Substitutions in a nanobody against archaeal replication protein RepA

RepA target sequence: MRYRSVEKDIVEIKEDDKRVSIVGTVVRKNTTKYSMIVDDGTGEIEVYTDTLFDIGNLVRVIGRIFKDDTSRLSINAEIVQDFSGFDVALYQKVRIMEGKL

Starting nanobody sequence: EVQLVESGGGVVQPGGSLRLSCAASGFTFSTYGMYWYRQAAGIERELIAAIFPLGGTYYVDSVKGRFTISRDNSENTMYLQMNSLRAEDTGLYYCAREIDPDYASLYEKYFDSWGQGTLVTVSS

The two are predicted to dock like this:
Amino acid sequence: MRYRSVEKDIVEIKEDDKRVSIVGTVVRKNTTKYSMIVDDGTGEIEVYTDTLFDIGNLVRVIGRIFKDDTSRLSINAEIVQDFSGFDVALYQKVRIMEGKL
Amino acid sequence: EVQLVESGGGVVQPGGSLRLSCAASGFTFSTYGMYWYRQAAGIERELIAAIFPLGGTYYVDSVKGRFTISRDNSENTMYLQMNSLRAEDTGLYYCAREIDPDYASLYEKYFDSWGQGTLVTVSS
């Protein structure tokens, strides 16, 4: 029943995207709302999740797009993974190569 | 009315130590994450360490193992113990507060209160 996630830069996310996958750094977190802000170098997006990672952590987030109270796009996270040992430059190279196919 | 006052800067030789203090007033100190930034000549101010209300800490890689952040909520004061100082640690050191006590942030656009800074000079 789940849509396959689409790997995206944050700046590319649109309301019509159903489920996305992003990789970025946690730049802000809020324990009251169980949310964090992830920045991938192209933009920032709020991610709602039961499991918060610390600021400075590199994370992969897979989840559903929705509009929040301020009409901004946000992610309801289904999966959040620690990517702190991940080679971001190599990841971006693979994405570019796949997009050319 | 929110005030942050840094102190403890000075001139020190490479390998030396300094302890910085940030005295806070005008807000409920114990509920805010508190941050140390530094600014070397000609570059943007950079985050170096943070301490959160429940005692968690954050350090950038360049100071891990050499700097220790701490806080004393009964004295409304944050500290930065700087050991094994290097020439590249020279700069103006600021303390800062996050806009919202429910948040912890890396980016200075989320901070609304800054001290005037205390100068640290590491030279032989």

The site on RepA lay mainly along strands and centred on Val27, Arg28, Lys29 and Asn30. Around them were a helical segment from Thr31 to Lys33, the hydrophobic Ile37 and Ile55, and the acidic Asp39 and Glu44. Residues are numbered sequentially along each chain, without an antibody numbering scheme.

The starting nanobody met this surface mostly through its CDR3 loop, where the backbones of Ala104 and Leu106 hydrogen-bonded to those of target Lys29 and Val27. All structures and binding outcomes here were computed rather than measured. Each design was made from the best one so far, called the current lead, and compared with it.

1. Y103W+A104E altered neighbouring CDR3 residues. Tyr103 had rested against target Arg28, Lys29 and Asn30, hydrogen-bonding to the last, while Ala104 had touched Lys29. The change was predicted to help binding, and this design became the current lead. Trp103 gave up the hydrogen bond but extended its reach to target Lys33 and Ile37. Glu104 kept the backbone bond and added a salt bridge to Lys29 and contact with Ile55. The broader ring, the complementary charge or both may have contributed.

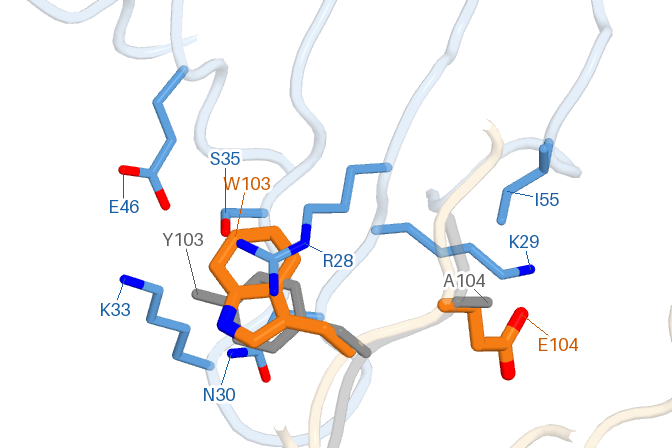
Y103W+A104E near target Arg28, Lys29, Asn30, Lys33 and Ile55, with old side chains gray, new ones orange and target residues blue. Here and below, any dashes link polar atoms that lie close in one sampled model; a bond that most other predictions lack is treated as absent in the text.

2. K109N replaced the CDR3 lysine that formed a salt bridge with target Glu44. For this variant, predicted binding deteriorated, and the lysine was retained. Asn109 found no lasting partner on the target, although binder Tyr107 now leaned on Glu44. A short, neutral amide probably could not replace the reach and charge of lysine.

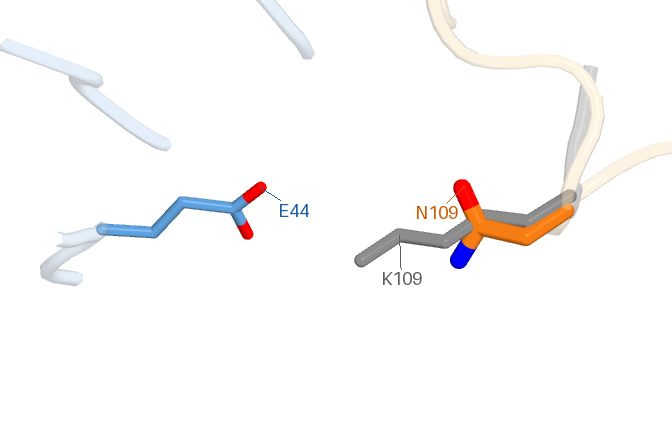
K109N beside target Glu44.

3. D102L replaced a CDR3 aspartate that touched and hydrogen-bonded to target Thr32 and shared a backbone bond with Thr31. Once it was introduced, the nanobody became a tighter binder in the predictions, and the design took over as the current lead. Leu102 only grazed target Lys29, Asn30 and Thr32, and binder Trp103 lost contact with Lys33 and Ile37. However, binder Asp100 gained a salt bridge to target Arg28, so the benefit may have come indirectly, from the loop settling differently.

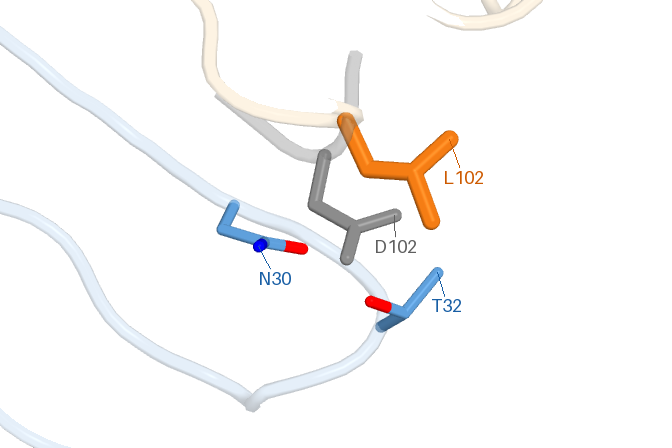
D102L beside target Asn30 and Thr32.

4. W103D+Y107R exchanged aromatic CDR3 residues for charged ones. Trp103 had covered target Arg28 through Asn30, while Tyr107 had lain against Val27, Asp39 and Glu44 and hydrogen-bonded to Asp39. The binder bearing this pair was predicted to engage RepA far less tightly than the current lead, and was set aside. It could not be placed reliably on the target, leaving its contacts unknown. Losing both rings plausibly removed much of the packing surface.

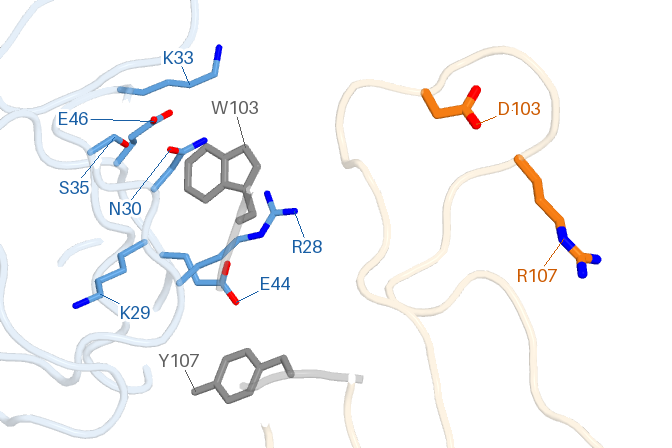
W103D+Y107R laid onto the earlier design's pose, near target Arg28, Lys29, Asn30 and Glu44.

5. L102T+L106V shortened two CDR3 leucines. Leu102 had only skimmed the target, whereas Leu106 had nestled against Val27 and Ile55 and bonded to the Val27 backbone. The resulting complex was expected to be far looser than with the current lead, so both leucines stayed. No dependable binding geometry emerged. Valine may have been too short for the hydrophobic patch, but its effect could not be separated from that of the threonine.

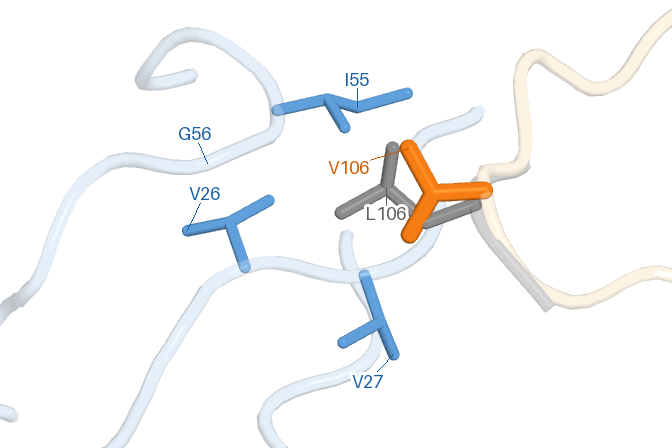
L106V among target Val26, Val27, Ile55 and Gly56.

6. W103Y+Y107N put smaller residues in place of the tryptophan on target Arg28 through Asn30 and the tyrosine on Val27, Asp39 and Glu44. What the pair did, basically, was sharply reduce predicted binding, and it was dropped. Tyr103 touched Arg28 and hydrogen-bonded to Asn30 but missed Lys29, while Asn107 offered only a hydrogen bond to Glu44. The new polar contacts apparently did not repay the lost packing.

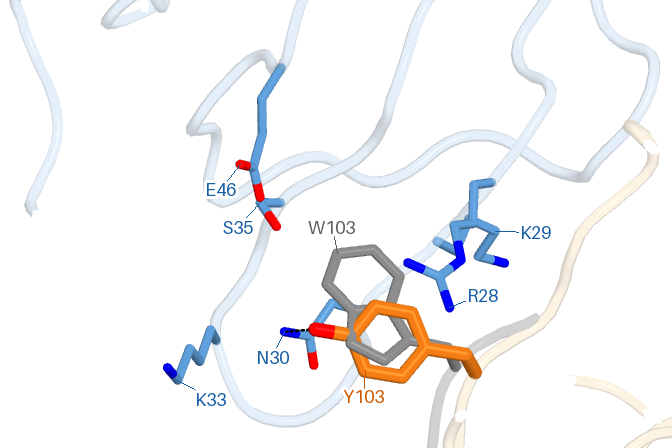
W103Y near target Arg28, Lys29, Asn30 and Lys33.

7. Y107R changed only the tyrosine that lay on target Val27, Asp39 and Glu44. The change hurt predicted binding, and the current lead stood. Arg107 still touched Val27 and formed salt bridges with Asp39 and Glu44. Elsewhere, binder Trp103 regained target Ile37, but Leu106 slipped off Val27. Matching the target's charge therefore seemed less valuable here than the fit of the tyrosine. The loss was milder than in design 4, suggesting that W103D had added harm there.

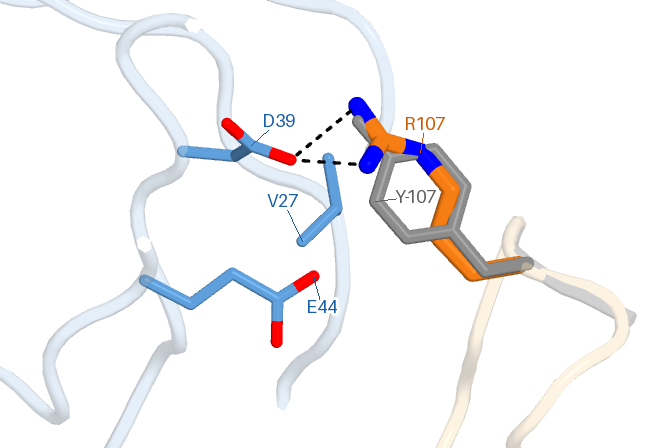
Y107R beside target Val27, Asp39 and Glu44.

8. S105F+Y107K replaced the CDR3 serine that touched and hydrogen-bonded to target Arg28, along with the tyrosine bonded to Asp39. For this variant, computed binding deteriorated greatly, and neither substitution was kept. Its position on RepA was uncertain. Phenylalanine may have crowded Arg28 while removing a hydrogen-bonding group, and lysine lacked the tyrosine ring, but neither was tested alone.

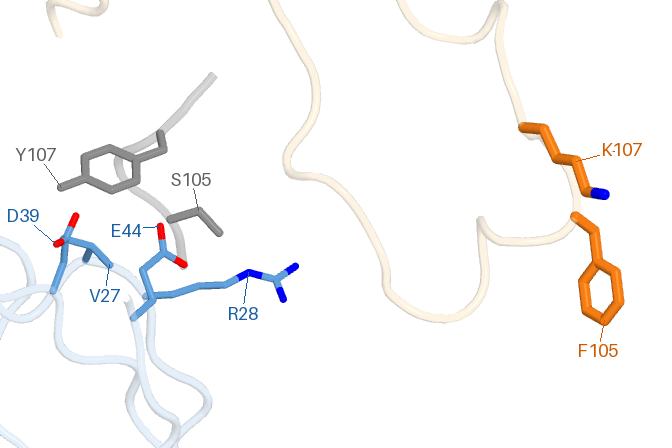
S105F+Y107K laid onto the earlier design's pose, with target Val27, Arg28, Asp39 and Glu44.

9. Y107L placed a purely hydrophobic side chain where tyrosine had spanned target Val27 and the acidic Asp39 and Glu44. With it, the nanobody became a weaker binder in the model, so tyrosine remained. Leu107 held on to Val27 but lost the acidic residues, while binder Trp103 picked up target Ile37. Leucine seemed to do only the nonpolar part of the tyrosine's job.

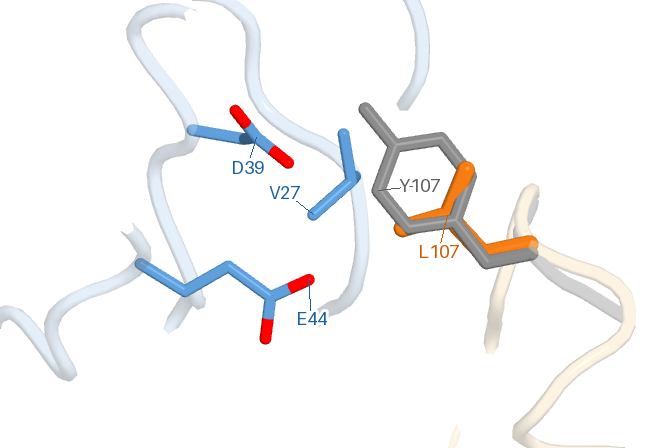
Y107L beside target Val27, Asp39 and Glu44.

10. L106H+K109G removed the leucine seated on target Val27 and Ile55 and the lysine paired with Glu44. This binder was expected to engage the target far less tightly than the current lead, and went no further. The modelling gave no trustworthy arrangement of the complex. Glycine could not supply the salt bridge, whose loss had accompanied the decline in design 2, and the more polar histidine may have suited the hydrophobic patch poorly.

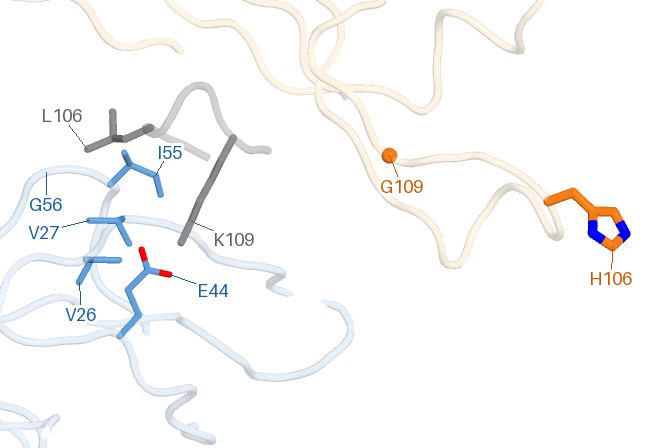
L106H+K109G laid onto the earlier design's pose, near target Val27, Glu44 and Ile55.

11. E104V replaced the glutamate that, in the current lead, lay against target Lys29 and Ile55 and bonded to the Lys29 backbone. The complex was predicted to be far looser, and glutamate was retained. Val104 preserved the backbone bond and the Ile55 contact but no longer packed against Lys29. Binder Asp100 also lost its bridge to target Arg28, although Leu102 gained a backbone bond to Thr31 and Trp103 reached Ile37. Removing a negative charge beside Lys29, together with a shift in the loop, could account for the decline.

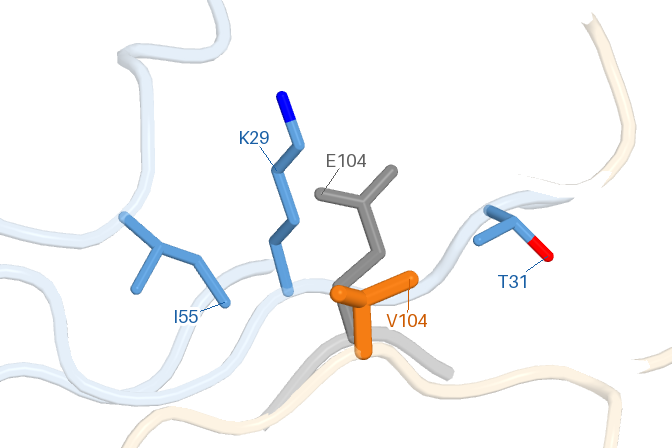
E104V beside target Lys29, Thr31 and Ile55.

12. L102D+E104V restored the starting aspartate in place of the loosely contacting Leu102 and again replaced the glutamate on target Lys29 and Ile55. The net effect was to reduce predicted binding greatly, leaving the current lead in place. Asp102 recovered its bonds to target Thr31 and Thr32, Val104 touched Lys29 but not Ile55, and Trp103 reached Ile37. The bridge from binder Asp100 to target Arg28 was again absent. Renewed contact with the helical segment apparently could not offset the valine.

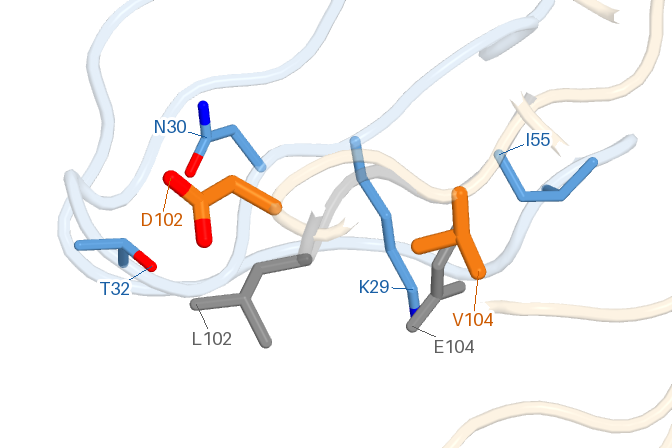
L102D+E104V with target Lys29, Asn30, Thr32 and Ile55.

13. L54N+E98Q changed a CDR2 leucine that brushed target Thr32 and a CDR3 glutamate that formed a salt bridge with Arg28. The change severely hurt computed binding and was not carried forward. No reliable bound structure was obtained. Because glutamine resembles glutamate but lacks its charge, loss of the bridge was a plausible cause, though a role for Asn54 could not be excluded.

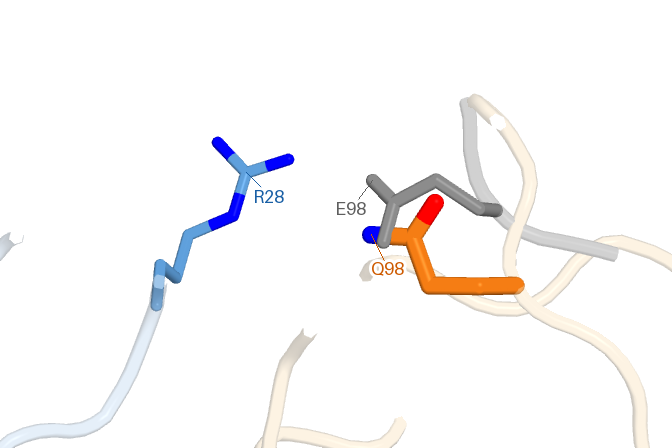
E98Q beside target Arg28.

14. E104V+K109E removed the acid lying against target Lys29 and Ile55 and reversed the charge facing Glu44. For this variant, predicted binding deteriorated steeply, and the current lead was unchanged. Its placement was too uncertain to assign contacts. E104V had already been very costly alone, and Glu109 probably added repulsion from target Glu44.

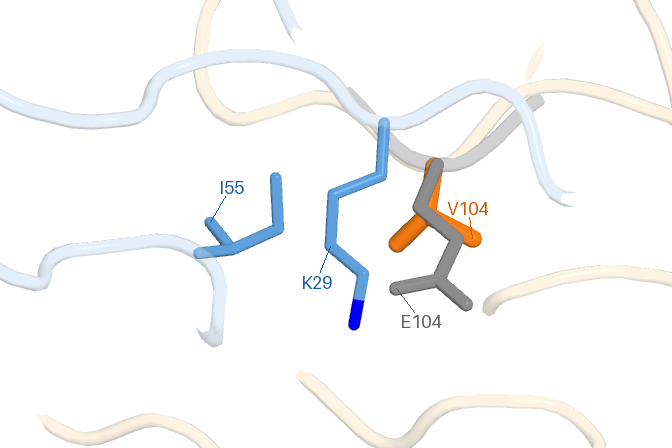
E104V beside target Lys29 and Ile55.

15. D100M replaced the CDR3 aspartate that had paired with target Arg28 since design 3. Once it was introduced, the nanobody was predicted to be a much weaker binder, so aspartate stayed. Met100 made only glancing contact with Arg28, while binder Leu54 settled against target Thr31. As a single substitution, this design gave fairly direct support for the value of a negative charge beside Arg28.

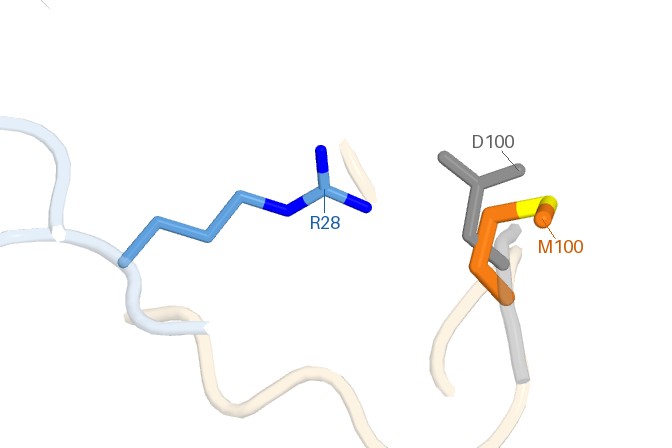
D100M beside target Arg28.

16. Y58L+E98D replaced a CDR2 tyrosine that scarcely reached target Ile55 and shortened the glutamate paired with Arg28. The binder bearing both was predicted to engage RepA more tightly than the current lead, and succeeded it. Leu58 sat against Ile55, Asp98 maintained the salt bridge, and binder Trp103 regained target Lys33 and Ile37. Better hydrophobic packing, a better-fitting acid or both could explain the gain.

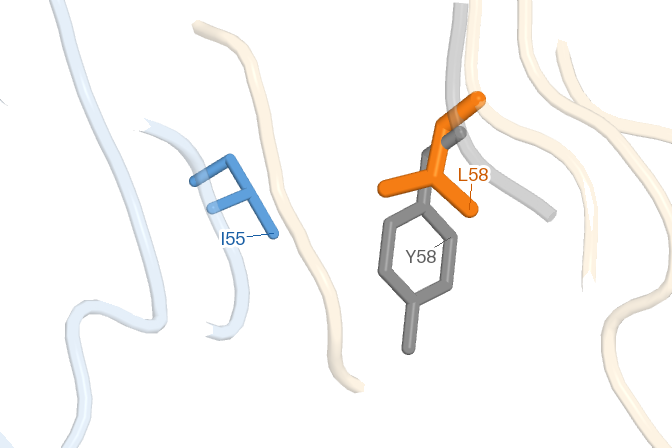
Y58L beside target Ile55.

17. E104A+Y107N was made in this new lead, where Glu104 touched target Ile55 and formed a salt bridge with Lys29, and Tyr107 lay on Val27 and hydrogen-bonded to Asp39. The complex was expected to be far looser than with the current lead, and the pair was discarded. The prediction did not settle on a credible pose. The result agreed with earlier losses at both positions, without showing which mattered more.

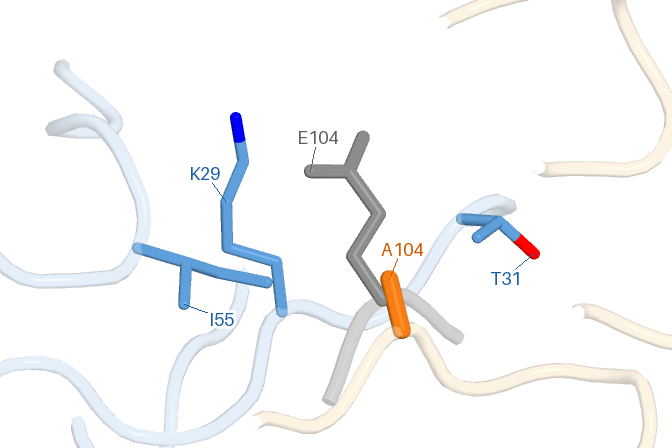
E104A beside target Lys29, Thr31 and Ile55.

18. L58M+Y107A exchanged the leucine on target Ile55 and trimmed the tyrosine on Val27 and Asp39 to a methyl side chain. What this did was greatly reduce modelled binding, so neither substitution was adopted. Met58 still contacted Ile55, but Ala107 hardly reached Val27. Binder Phe52 and Tyr110 gained contact with target Ile55 and Val27, respectively, without making up the difference. The missing tyrosine was the likelier cause, although L58M was not tested alone.

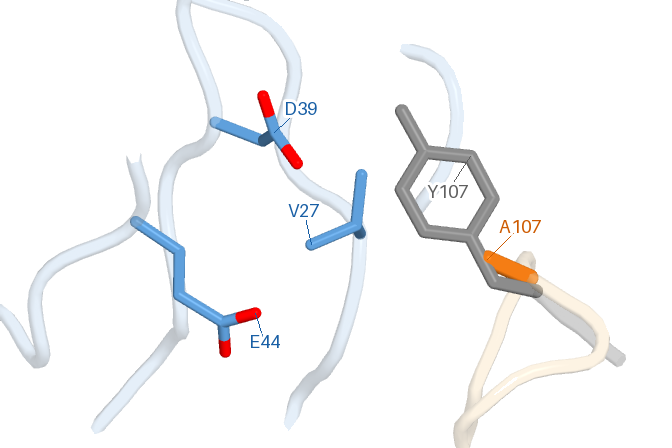
Y107A beside target Val27, Asp39 and Glu44.

Design 16 was the best overall. It carried Y58L+E98D+D102L+Y103W+A104E, had a confidently modelled interface, and was predicted to bind far better than the starting nanobody.

Final nanobody sequence: EVQLVESGGGVVQPGGSLRLSCAASGFTFSTYGMYWYRQAAGIERELIAAIFPLGGTLYVDSVKGRFTISRDNSENTMYLQMNSLRAEDTGLYYCARDIDPLWESLYEKYFDSWGQGTLVTVSS

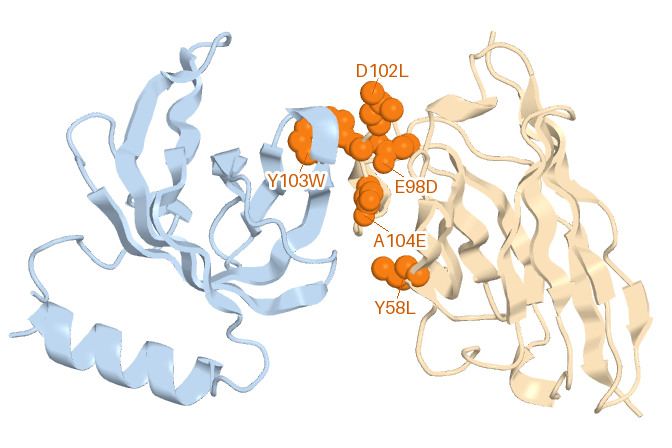
The whole final complex, with RepA pale blue, the nanobody pale orange and side chains that differ from the start as orange spheres.

Taken together, the predictions favored a CDR3 that paired its backbone with target Val27 and Lys29 and matched the surrounding charges. On the binder, that meant acids at 98 and 100 for target Arg28, glutamate at 104 for Lys29, and lysine at 109 for Glu44. The favored packing came from a broad aromatic at 103, leucine at 106 on target Val27 and Ile55, and leucine at 58 on Ile55, though these positions were varied only in pairs. Position 107 preferred tyrosine, which could both cover Val27 and hydrogen-bond to Asp39. Binder Ser105 and Tyr110 added contact with target Arg28, and leucine outranked aspartate at 102 despite touching little.

The predictions argued against neutralizing the binder's charged partners or replacing Tyr107, even with a residue that formed new salt bridges. With less certainty, they also disfavored a small acid at 103, a bulky residue at 105, and a shorter or more polar one at 106.